# Tuning an antibody Fv against CutA

The target is the divalent-cation tolerance protein CutA from Mariprofundus erugo.

Target sequence: MAHISIIQTTLGSPDDAEKITTALLDEHLAACVQTSGPIISSYRWQGNIDNSREWRLTIKTTEANCPAVVSWLEAHHPYQTPEIIWQSLGCTDAYAAWCHDSVRQEQGE

Starting Fv, numbered sequentially along each chain: VH: QVQLQQSGPGLVKPSGTLSLTCAVSGASLSIVSYLSWVRQSPGRGLEWIGGIYVDGKAKYSPSLKSRVTMSVDQPKNQFSLHLTSVTAADTAVYYCARQHGVSEYWGQGTLVTVSS VL: DIQLTQSPSSLSVSVGDRVTITCRASQAIYKFLAWYQQKPGKAPKLLLYAASYLQSGVPSRFSGSGSGTDFTLTISSLQPEDFATYYCQHFYGLHFFGGGTKVEIK

A model of the two together, with the target as the first chain:
């Protein structure tokens, strides 16, 4: 059974979502980054229920790359305490192969 | 082939500053490259010193944080370690490493001796 | 800070033996663990990344398992070139190493 990793985070603007998407794809850390939004996030903050508009990134990558993506997001996310969550999911063999090929880096880089 | 070449003095006086540079060939330092330094005292295990991304985002070992800085010279494809106020306890072989996704390459190691 | 405890600290083994080395994290670290091999006078060599993923060029006799706090490096049939010291490292936040496991010829 083939597996990939899904990593999710949210951002306060579509521009930030695009910057992160470009960084991950251009550097071959992710096979696919899906942006959805705007979404409404509701949470308790400083004693009140707050609502904010956000954009969700769903990042598809290999299980091997998942720690590098998570570490990079934590270092570069614009929020002080960002949502960075991940999961290993079963997938078809063809999709797993496509993901592995998409994050494959050439020898010497 | 990616190679990391270390340079810097192998002898440093007590209370001085240890300075090492790691030059990378065969790959560019990109915004996702994680650049680190590790040391190993004679006959002892590996000790992580710190790591940095090209935009200056860094973390350092808590035991060294007050004395250590790292920097990246992206145009020169180099990154550096500075450790101040050295003592004999800082005598070690120092290694640089570059991680880019799952790829990781190490420098050759530099023995730095802290002695009068 | 997350502490990594490796066991055993040393092993005396023969060529062909199955070798198992463990690394225990003081708190859960998911799969953010790497395994390194180091021979005297050489830089460490990354064997496994993300607990179980073999680096290019690493022989298939090396395998890794674990998630959370308990991790294992296995060498299914030890070869002469495998006598070395092995380190685990977690690589989220602070990248501390375990204390090492020296694998020696019996």
């Amino acid at each position: 059974m083939a597996h990939i990793s899904i990593i999710q985070t949210t951002l306060g603007s579509p521009d930030d979502a695009e910057k992160i998407t470009t960084a991950l794809l251009d550097e071959h850390l992710a096979a696919c980054v899906q942006t959805s939004g705007p979404i409404i996030s509701s949470y308790r903050w400083q004693g009140n229920i707050d609502n904010s508009r956000e954009w969700r990134l769903t990042i598809k990558t290999t299980e091997a790359n998942c720690p590098a993506v998570v570490s990079w997001l934590e270092a570069h996310h614009p929020y002080q305490t960002p949502e960075i969550i991940w999961q290993s999911l079963g997938c078809t063999d063809a999709y797993a192969a496509w993901c592995h090929d998409s994050v494959r880096q050439e020898q010497g880089e | 082939q990616v190679q990391l070449q270390q340079s810097g003095p192998g002898l440093v006086k007590p209370s001085g500053t240890l300075s090492l540079t790691c030059a990378v060939s065969g790959a560019s330092l990109s915004i996702v490259s994680y650049l680190s330094w590790v040391r190993q005292s004679p006959g002892r295990g590996l000790e992580w010193i710190g790591g940095i991304y090209v935009d200056g985002k860094a973390k350092y070992s808590p035991s060294l944080k007050s004395r250590v800085t790292m920097s990246v010279d992206q145009p020169k494809n180099q990154f550096s370690l500075h450790l101040t106020s050295v003592t004999a306890a800082d005598t070690a072989v120092y290694y640089c490493a570059r991680q880019h996704g799952v790829s990781e390459y190490w420098g050759q190691g530099t023995l730095v001796t802290v002695s009068s | 800070d997350i502490q990594l405890t490796q066991s055993p600290s040393s092993l005396s083994v023969s060529v062909g033996d199955r070798v198992t080395i463990t690394c225990r994290a003081s708190q859960a670290i998911y799969k953010f663990l790497a395994w390194y091999q180091q021979k005297p006078g050489k830089a460490p060599k990354l064997l496994l990344y993300a607990a179980s993923y073999l680096q290019s060029g690493v022989p298939s006799r090396f395998s890794g398992s674990g998630s959370g706090t308990d991790f294992t490096l296995t060498i299914s049939s030890l070869q002469p070139e495998d006598f070395a010291t092995y380190y685990c490292q977690h690589f989220y936040g602070l990248h501390f190493f375990g204390g090492g496991t020296k694998v020696e010829i019996k």

All structures and binding effects described here come from computation, and only experiments could confirm them.

## Variant 1

What does light-chain Y53F, in CDR-L2, do to binding?

Prediction: The variant is expected to bind about as well as the starting design, which remains the incumbent. Phenylalanine still rests against target E63 and A64 but lacks the hydroxyl that hydrogen-bonds to E63. That bond may matter little, or gains elsewhere may offset it: heavy-chain K57 meets target H76, and heavy-chain K59 forms a salt bridge with target E74.

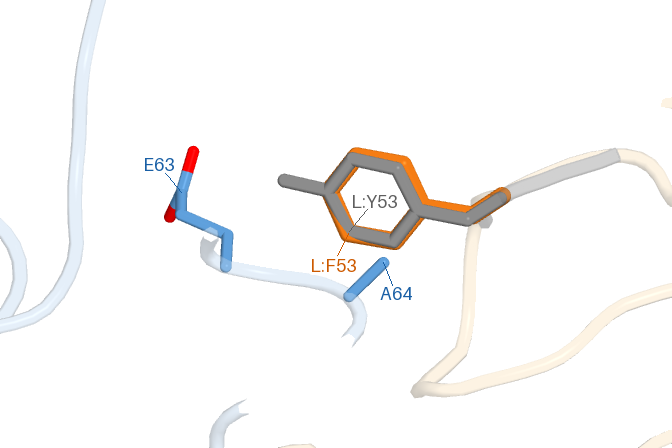
Light-chain Y53F, with the old side chain gray, the new one orange, and target E63 and A64 blue. Only one of the repeated predictions is pictured each time, with dashes for its possible hydrogen bonds; the text counts only contacts that most of the models share.

## Variant 2

How do heavy-chain D55S and K59Y, both in CDR-H2, fare alongside light-chain Y53R?

Prediction: A much weaker binder is expected. In the incumbent, heavy-chain D55 hydrogen-bonds to target H76, heavy-chain K59 grazes target E74, and light-chain Y53 bonds to target E63. Each swap alters a charge at the interface, but the variant cannot be placed reliably on CutA, leaving the cause unresolved.

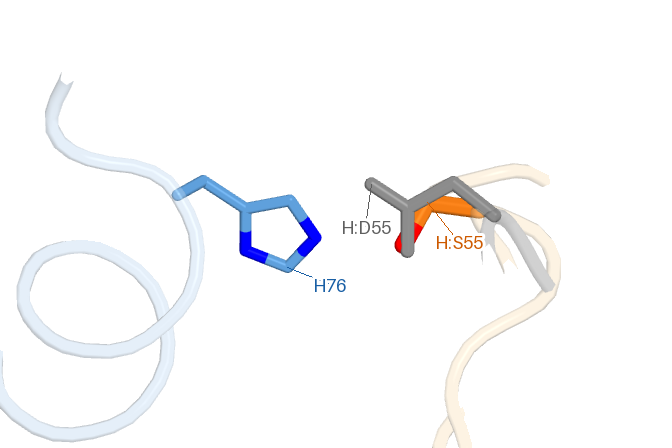
Heavy-chain D55S near target H76, with the variant laid onto the earlier pose.

## Variant 3

What follows from combining heavy-chain G101H with light-chain Y30L and F91L?

Prediction: This is expected to be a far weaker binder, with no dependable bound arrangement. Heavy-chain G101, in CDR-H3, lies just within reach of target L29, N65, A68 and Q105, where histidine may not fit. The leucines also replace light-chain rings that lean on target W86 and P67, so crowding and lost packing are both plausible.

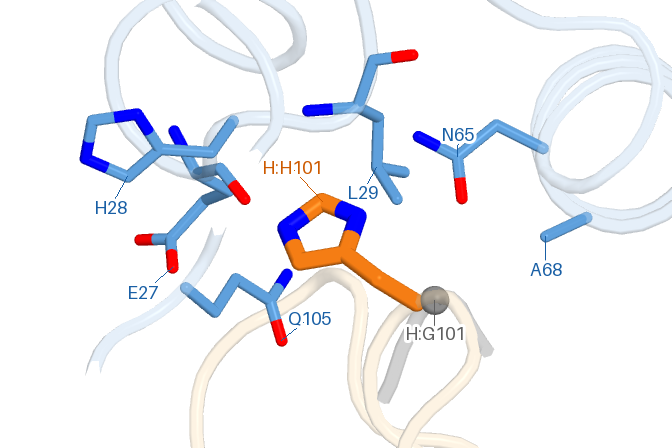
Heavy-chain G101H laid onto the earlier pose, among target E27, H28, L29, N65, A68 and Q105.

## Variant 4

What about heavy-chain H100R together with light-chain Y53H and F91V?

Prediction: The result is expected to be a stronger binder and becomes the incumbent, carrying all three swaps forward. In CDR-H3, heavy-chain H100 only brushes target E27 and Q105. The longer arginine hydrogen-bonds to the target backbone at E27 and H28 and lies against L29 and Q105.

Light-chain V91 keeps the contact with target P67, while light-chain H53 gives up the bond to target E63. Arginine seems the likeliest contributor, but its effect is not isolated, and other contacts change too, including a new salt bridge from heavy-chain K59 to target E74.

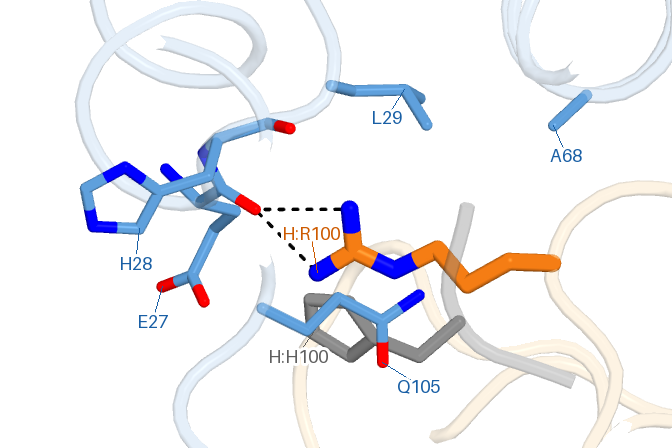
Heavy-chain H100R with target E27, H28, L29, A68 and Q105, the old binder laid onto the new pose.

## Variant 5

How does binding respond to heavy-chain G101Y plus light-chain Y30H?

Prediction: Expect a much weaker binder, whose position on CutA is uncertain. Heavy-chain G101 skims target P67 and A68, so a ring may again be too bulky. However, the other swap removes a CDR-L1 tyrosine that contacts target W86 and bonds to the backbone of target S88, and either change could be responsible.

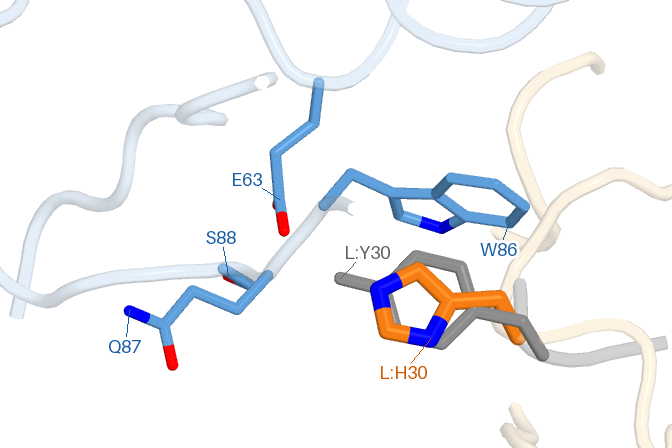
Light-chain Y30H with target E63, W86, Q87 and S88.

## Variant 6

What is the effect of light-chain L94Y, in CDR-L3?

Prediction: This swap is expected to give a stronger binder, and it joins the incumbent. Neither leucine nor tyrosine touches the target consistently. Elsewhere, heavy-chain K57 trades packing against target H76 for a hydrogen bond to the backbone of target A75, light-chain F32 regains target V70, and heavy-chain K59 loses its salt bridge. The benefit may be indirect; the contacts do not clearly explain it.

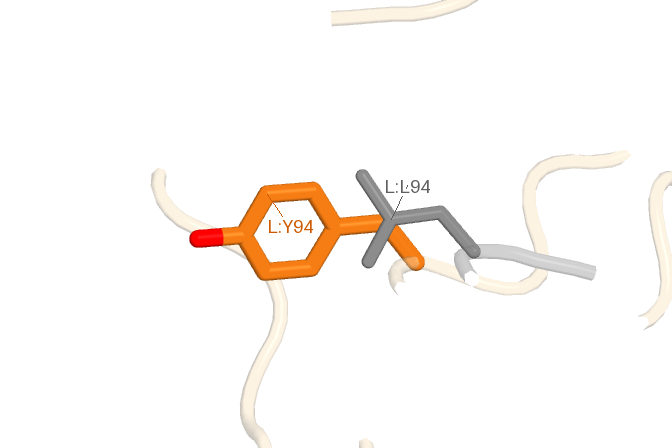
Light-chain L94Y, with no target residue close enough to draw.

## Variant 7

What happens with heavy-chain Y53M, in CDR-H2?

Prediction: Methionine is expected to make a weaker binder. Tyrosine sits against target W72, A75 and H76, whereas methionine meets S71, W72 and A75, and the antibody shifts. Hydrogen bonds from heavy-chain S30 to target E27 and from the heavy-chain I31 backbone to target W72 disappear. A flat, rigid ring may brace this region better than a flexible chain does.

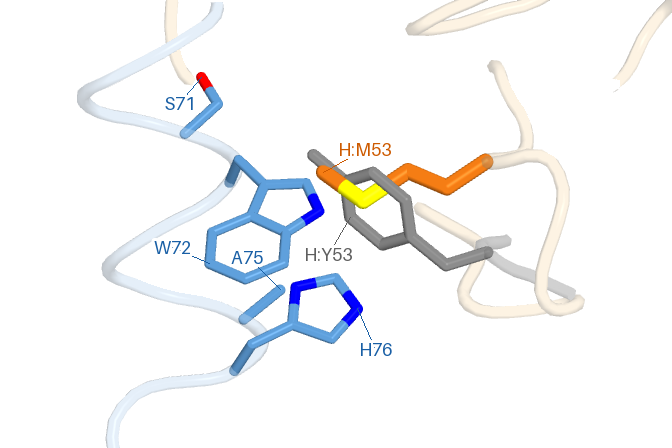
Heavy-chain Y53M beside target S71, W72, A75 and H76.

## Variant 8

Where does heavy-chain R100Y, with light-chain L33F and H53Y, leave the design?

Prediction: It is expected to be a far weaker binder. Heavy-chain Y100 retains contact with target Q105 but cannot supply arginine's salt bridge to target E27, a plausible cost. Light-chain Y53 recovers its hydrogen bond to target E63 without rescuing the combination. Light-chain position 33 has no lasting target contact before or after, though an indirect effect is possible.

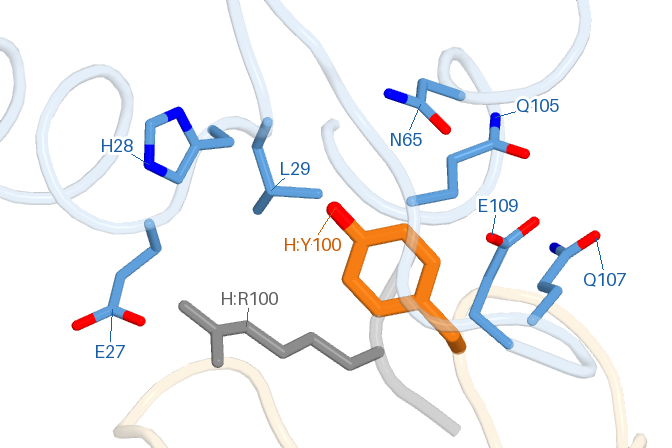
Heavy-chain R100Y among target E27, H28, L29, N65, Q105, Q107 and E109.

## Variant 9

What do heavy-chain S103R and light-chain Y92E, one in each CDR3, do together?

Prediction: The pair is expected to yield a much weaker binder. Light-chain Y92 covers target V70, S71 and E74 and hydrogen-bonds to E74. Glutamate keeps only the contact with target V70 and brings a negative charge close to E74, so repulsion is a likely factor. Heavy-chain R103 gains a bond to the backbone of target Q105 and packing against target E109, apparently too little to compensate.

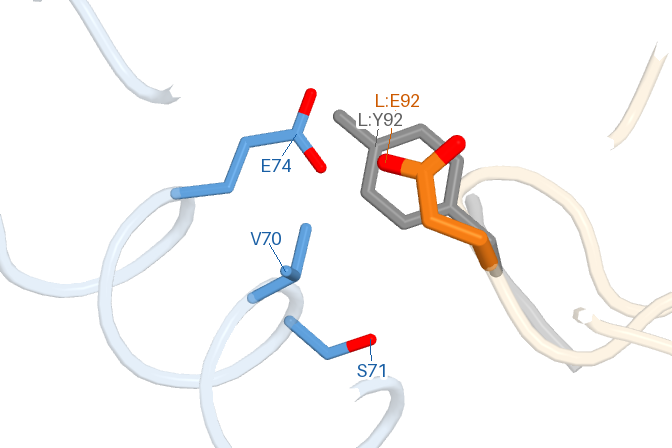
Light-chain Y92E beside target V70, S71 and E74.

## Variant 10

How do light-chain Y30L and A50W compare with the incumbent?

Prediction: A far weaker binder is expected, and no trustworthy complex emerges. Light-chain A50, in CDR-L2, fits against target P67 with just a methyl group, so tryptophan could force the surfaces apart. Losing the light-chain Y30 ring beside target W86 may also contribute.

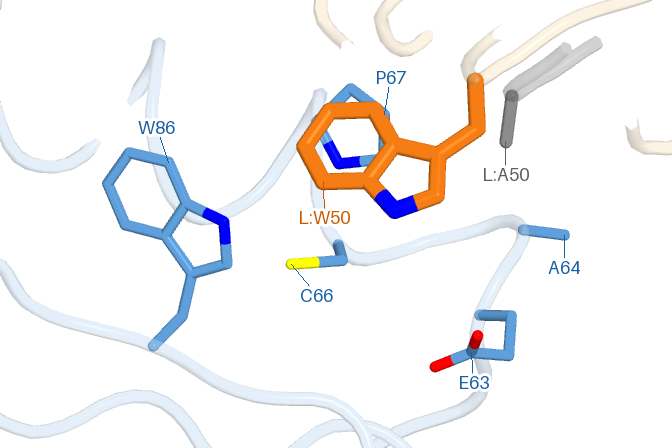
Light-chain A50W with target E63, A64, C66, P67 and W86.

## Variant 11

What if light-chain A50W is paired with heavy-chain K57M instead?

Prediction: This too is expected to be a much weaker binder, without a reliable placement. Methionine lacks the amino group that heavy-chain K57 can offer the backbone of target A75. Still, similar outcomes with different partner swaps cast suspicion on the shared tryptophan, without isolating it.

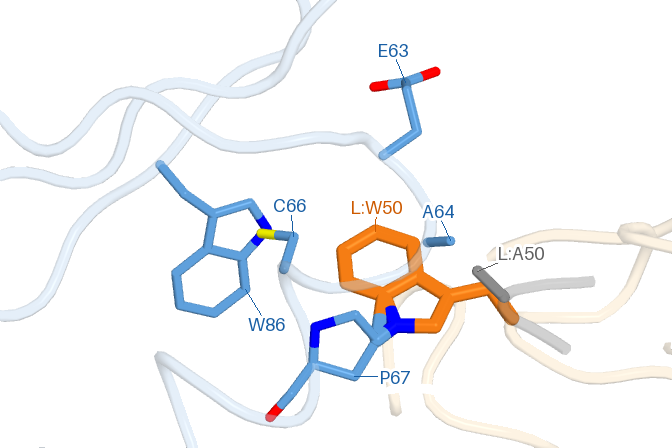
Light-chain A50W near target E63, A64, C66, P67 and W86.

## Variant 12

What comes of heavy-chain Y34F in CDR-H1 and Q99R in CDR-H3?

Prediction: Together they are expected to make a stronger binder, which becomes the incumbent. Neither position holds a steady target contact, before or after. Neighboring heavy-chain R100 adds packing against target E27, and light-chain A50 takes over from light-chain Y49 in touching target A64. The swaps may adjust loop shape, but direct contacts do not explain the gain.

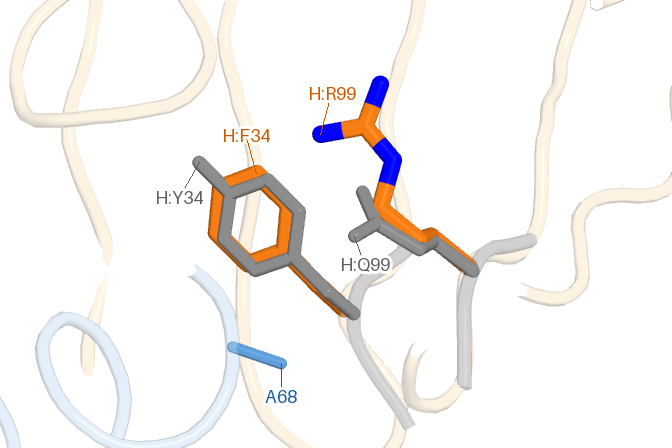
Heavy-chain Q99R and Y34F with target A68.

## Variant 13

How does the design respond to heavy-chain V32I, Y53F and R100K?

Prediction: These swaps are expected to produce a weaker binder. Heavy-chain I32 preserves packing with target E27, L29 and W72, as heavy-chain F53 does with target W72, A75 and H76. Lysine, however, only grazes the target, losing arginine's salt bridge and hydrogen bonds around E27 and Q105. This suggests that positive charge alone cannot replace arginine's broad, hydrogen-donating guanidinium group, although the other swaps may share the cost.

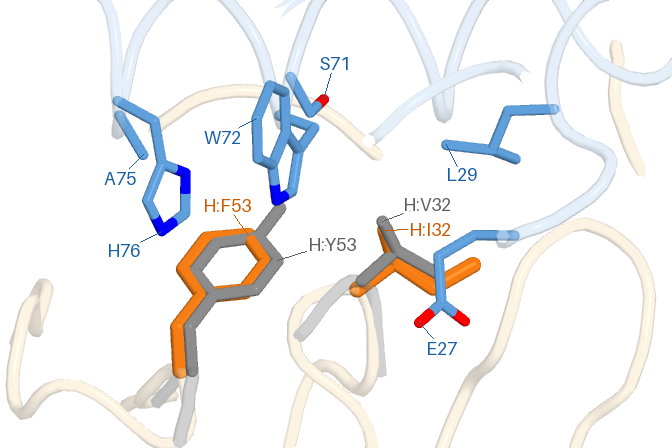
Heavy-chain Y53F and V32I with target E27, L29, S71, W72, A75 and H76.

## Variant 14

What results from heavy-chain R98H with light-chain Y30W and H53I?

Prediction: The variant is expected to be a much weaker binder. Light-chain W30 still meets target W86, but light-chain I53 loses histidine's contact with target A64. Heavy-chain position 98 has no steady target contact in either form. The antibody moves, breaking the salt bridge from light-chain K31 to target E63 and the packing of heavy-chain R100 and V102 against target E27 and N65, respectively. Which swap drives the movement is unclear.

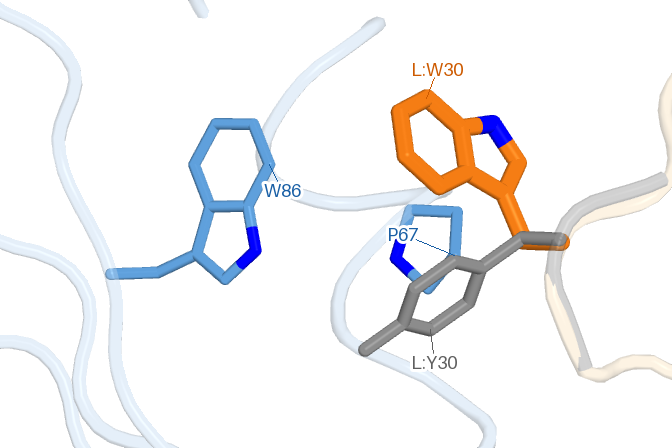
Light-chain Y30W by target P67 and W86, with the old binder laid onto the new pose.

## Variant 15

What does heavy-chain R100P do on its own?

Prediction: With proline, a far weaker binder is expected, and its bound position is unresolved. Proline can reproduce neither arginine's salt bridge to target E27 nor its hydrogen bonds to the E27 backbone and Q105. Its constrained backbone may also distort CDR-H3.

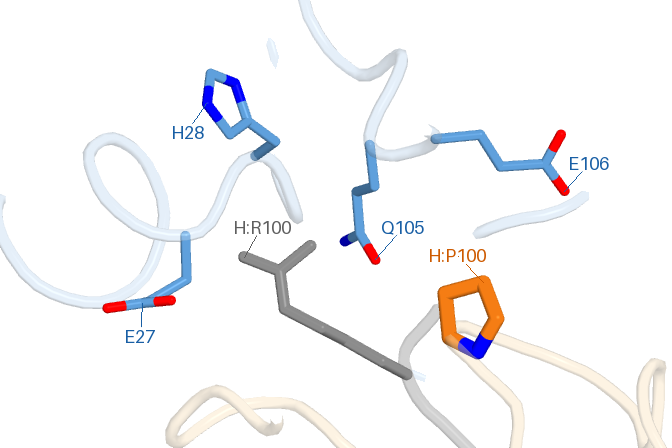
Heavy-chain R100P near target E27, H28, Q105 and E106.

## Variant 16

How do heavy-chain V102H and light-chain Y92S fare?

Prediction: Expect a weaker binder than the incumbent. Heavy-chain H102 stays against target A64 and exchanges valine's packing with target N65 for a hydrogen bond. Light-chain S92 still bonds to target E74 but loses tyrosine's packing across V70, S71 and E74. The ring's surface probably matters beyond its hydroxyl, though the histidine could also carry a cost.

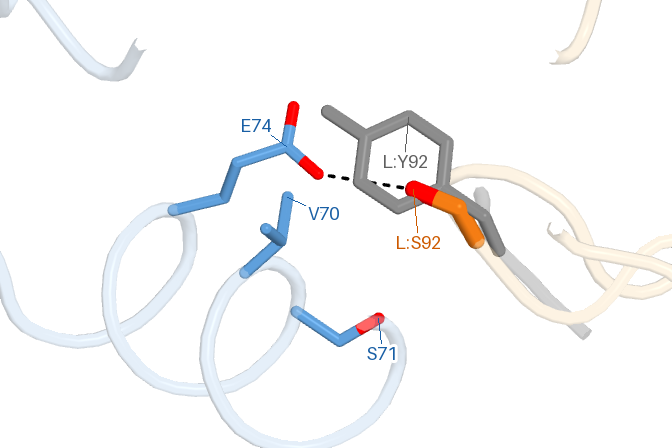
Light-chain Y92S beside target V70, S71 and E74.

## Variant 17

What is the outcome of heavy-chain Y53N?

Prediction: Asparagine is expected to make a much weaker binder, with no well-defined complex. A short, polar side chain probably cannot cover target W72, A75 and H76 as tyrosine does. This fits the milder loss with methionine, which retains some nonpolar bulk.

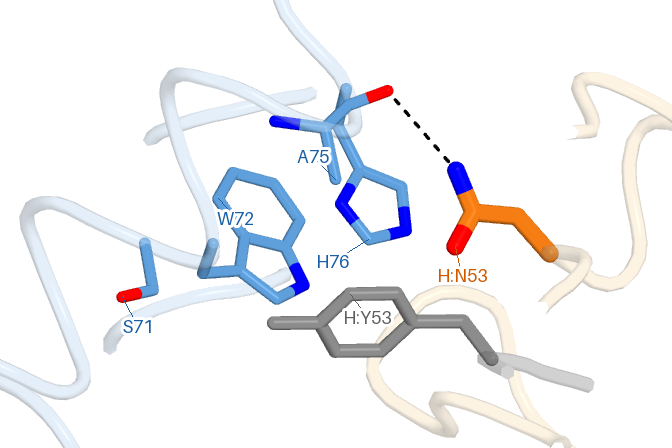
Heavy-chain Y53N with target S71, W72, A75 and H76.

## Variant 18

What happens when heavy-chain R100Y is the only swap?

Prediction: It is expected to give a weaker binder, so the incumbent stays. Tyrosine hydrogen-bonds to both the backbone and side chain of target E27 and rests against target Q105 and E109. Arginine's salt bridge and its bond to target Q105 are gone, suggesting that neutral contacts do not fully replace charge pairing here.

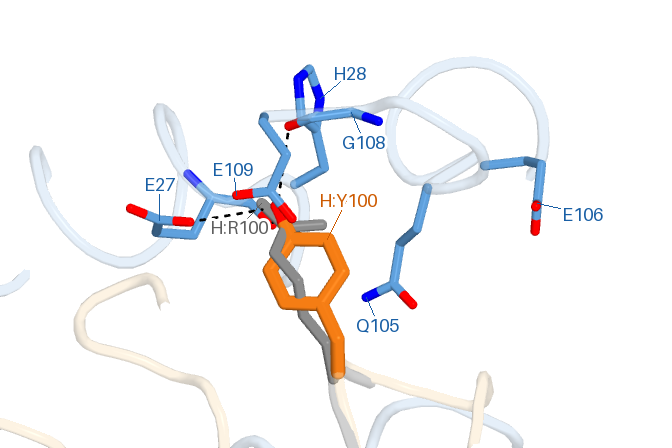
Heavy-chain R100Y among target E27, H28, Q105, E106, G108 and E109.

## The resulting design

Variant 12 is the best overall and is expected to be a much stronger binder than the start, with a confidently modelled interface. It carries heavy-chain Y34F, Q99R and H100R and light-chain Y53H, F91V and L94Y.

Final sequence: VH: QVQLQQSGPGLVKPSGTLSLTCAVSGASLSIVSFLSWVRQSPGRGLEWIGGIYVDGKAKYSPSLKSRVTMSVDQPKNQFSLHLTSVTAADTAVYYCARRRGVSEYWGQGTLVTVSS VL: DIQLTQSPSSLSVSVGDRVTITCRASQAIYKFLAWYQQKPGKAPKLLLYAASHLQSGVPSRFSGSGSGTDFTLTISSLQPEDFATYYCQHVYGYHFFGGGTKVEIK

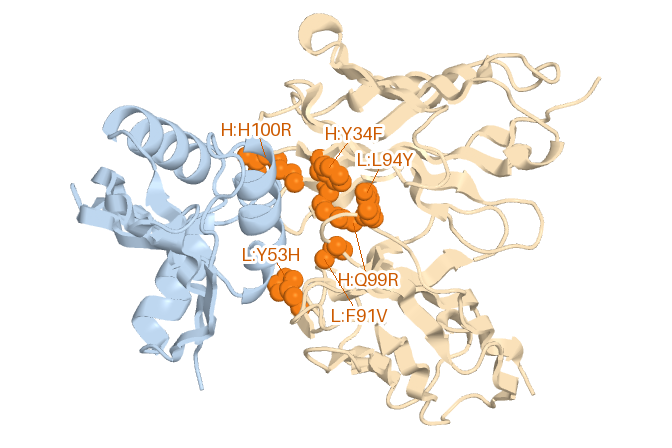
The whole final complex, with the target pale blue, the binder pale orange, and side chains that differ from the start as orange spheres.

## What CutA wants from a binder

The predictions most clearly favor arginine at heavy-chain 100, engaging target E27 and Q105, and tyrosine at heavy-chain 53, covering target W72, A75 and H76. Single swaps support both. Around them, heavy-chain S30, I31 and V32 hold the target surface near E27 and W72, while heavy-chain D55 and K57 add hydrogen bonds.

Combined swaps point less firmly to tyrosine at light-chain 92, over target V70, S71 and E74, and to small residues at light-chain 50 and heavy-chain 101. Light-chain Y30 and F32 supply aromatic packing against target W86, whereas the hydrogen bond from light-chain 53 appears dispensable. Positions without direct contacts also count: light-chain Y94 is favored, as are heavy-chain F34 and R99 as a pair.

The predictions favor designs that preserve the key arginine and rings, avoid negative charge beside target E74, and keep bulky side chains out of the close approach to target P67 and A68.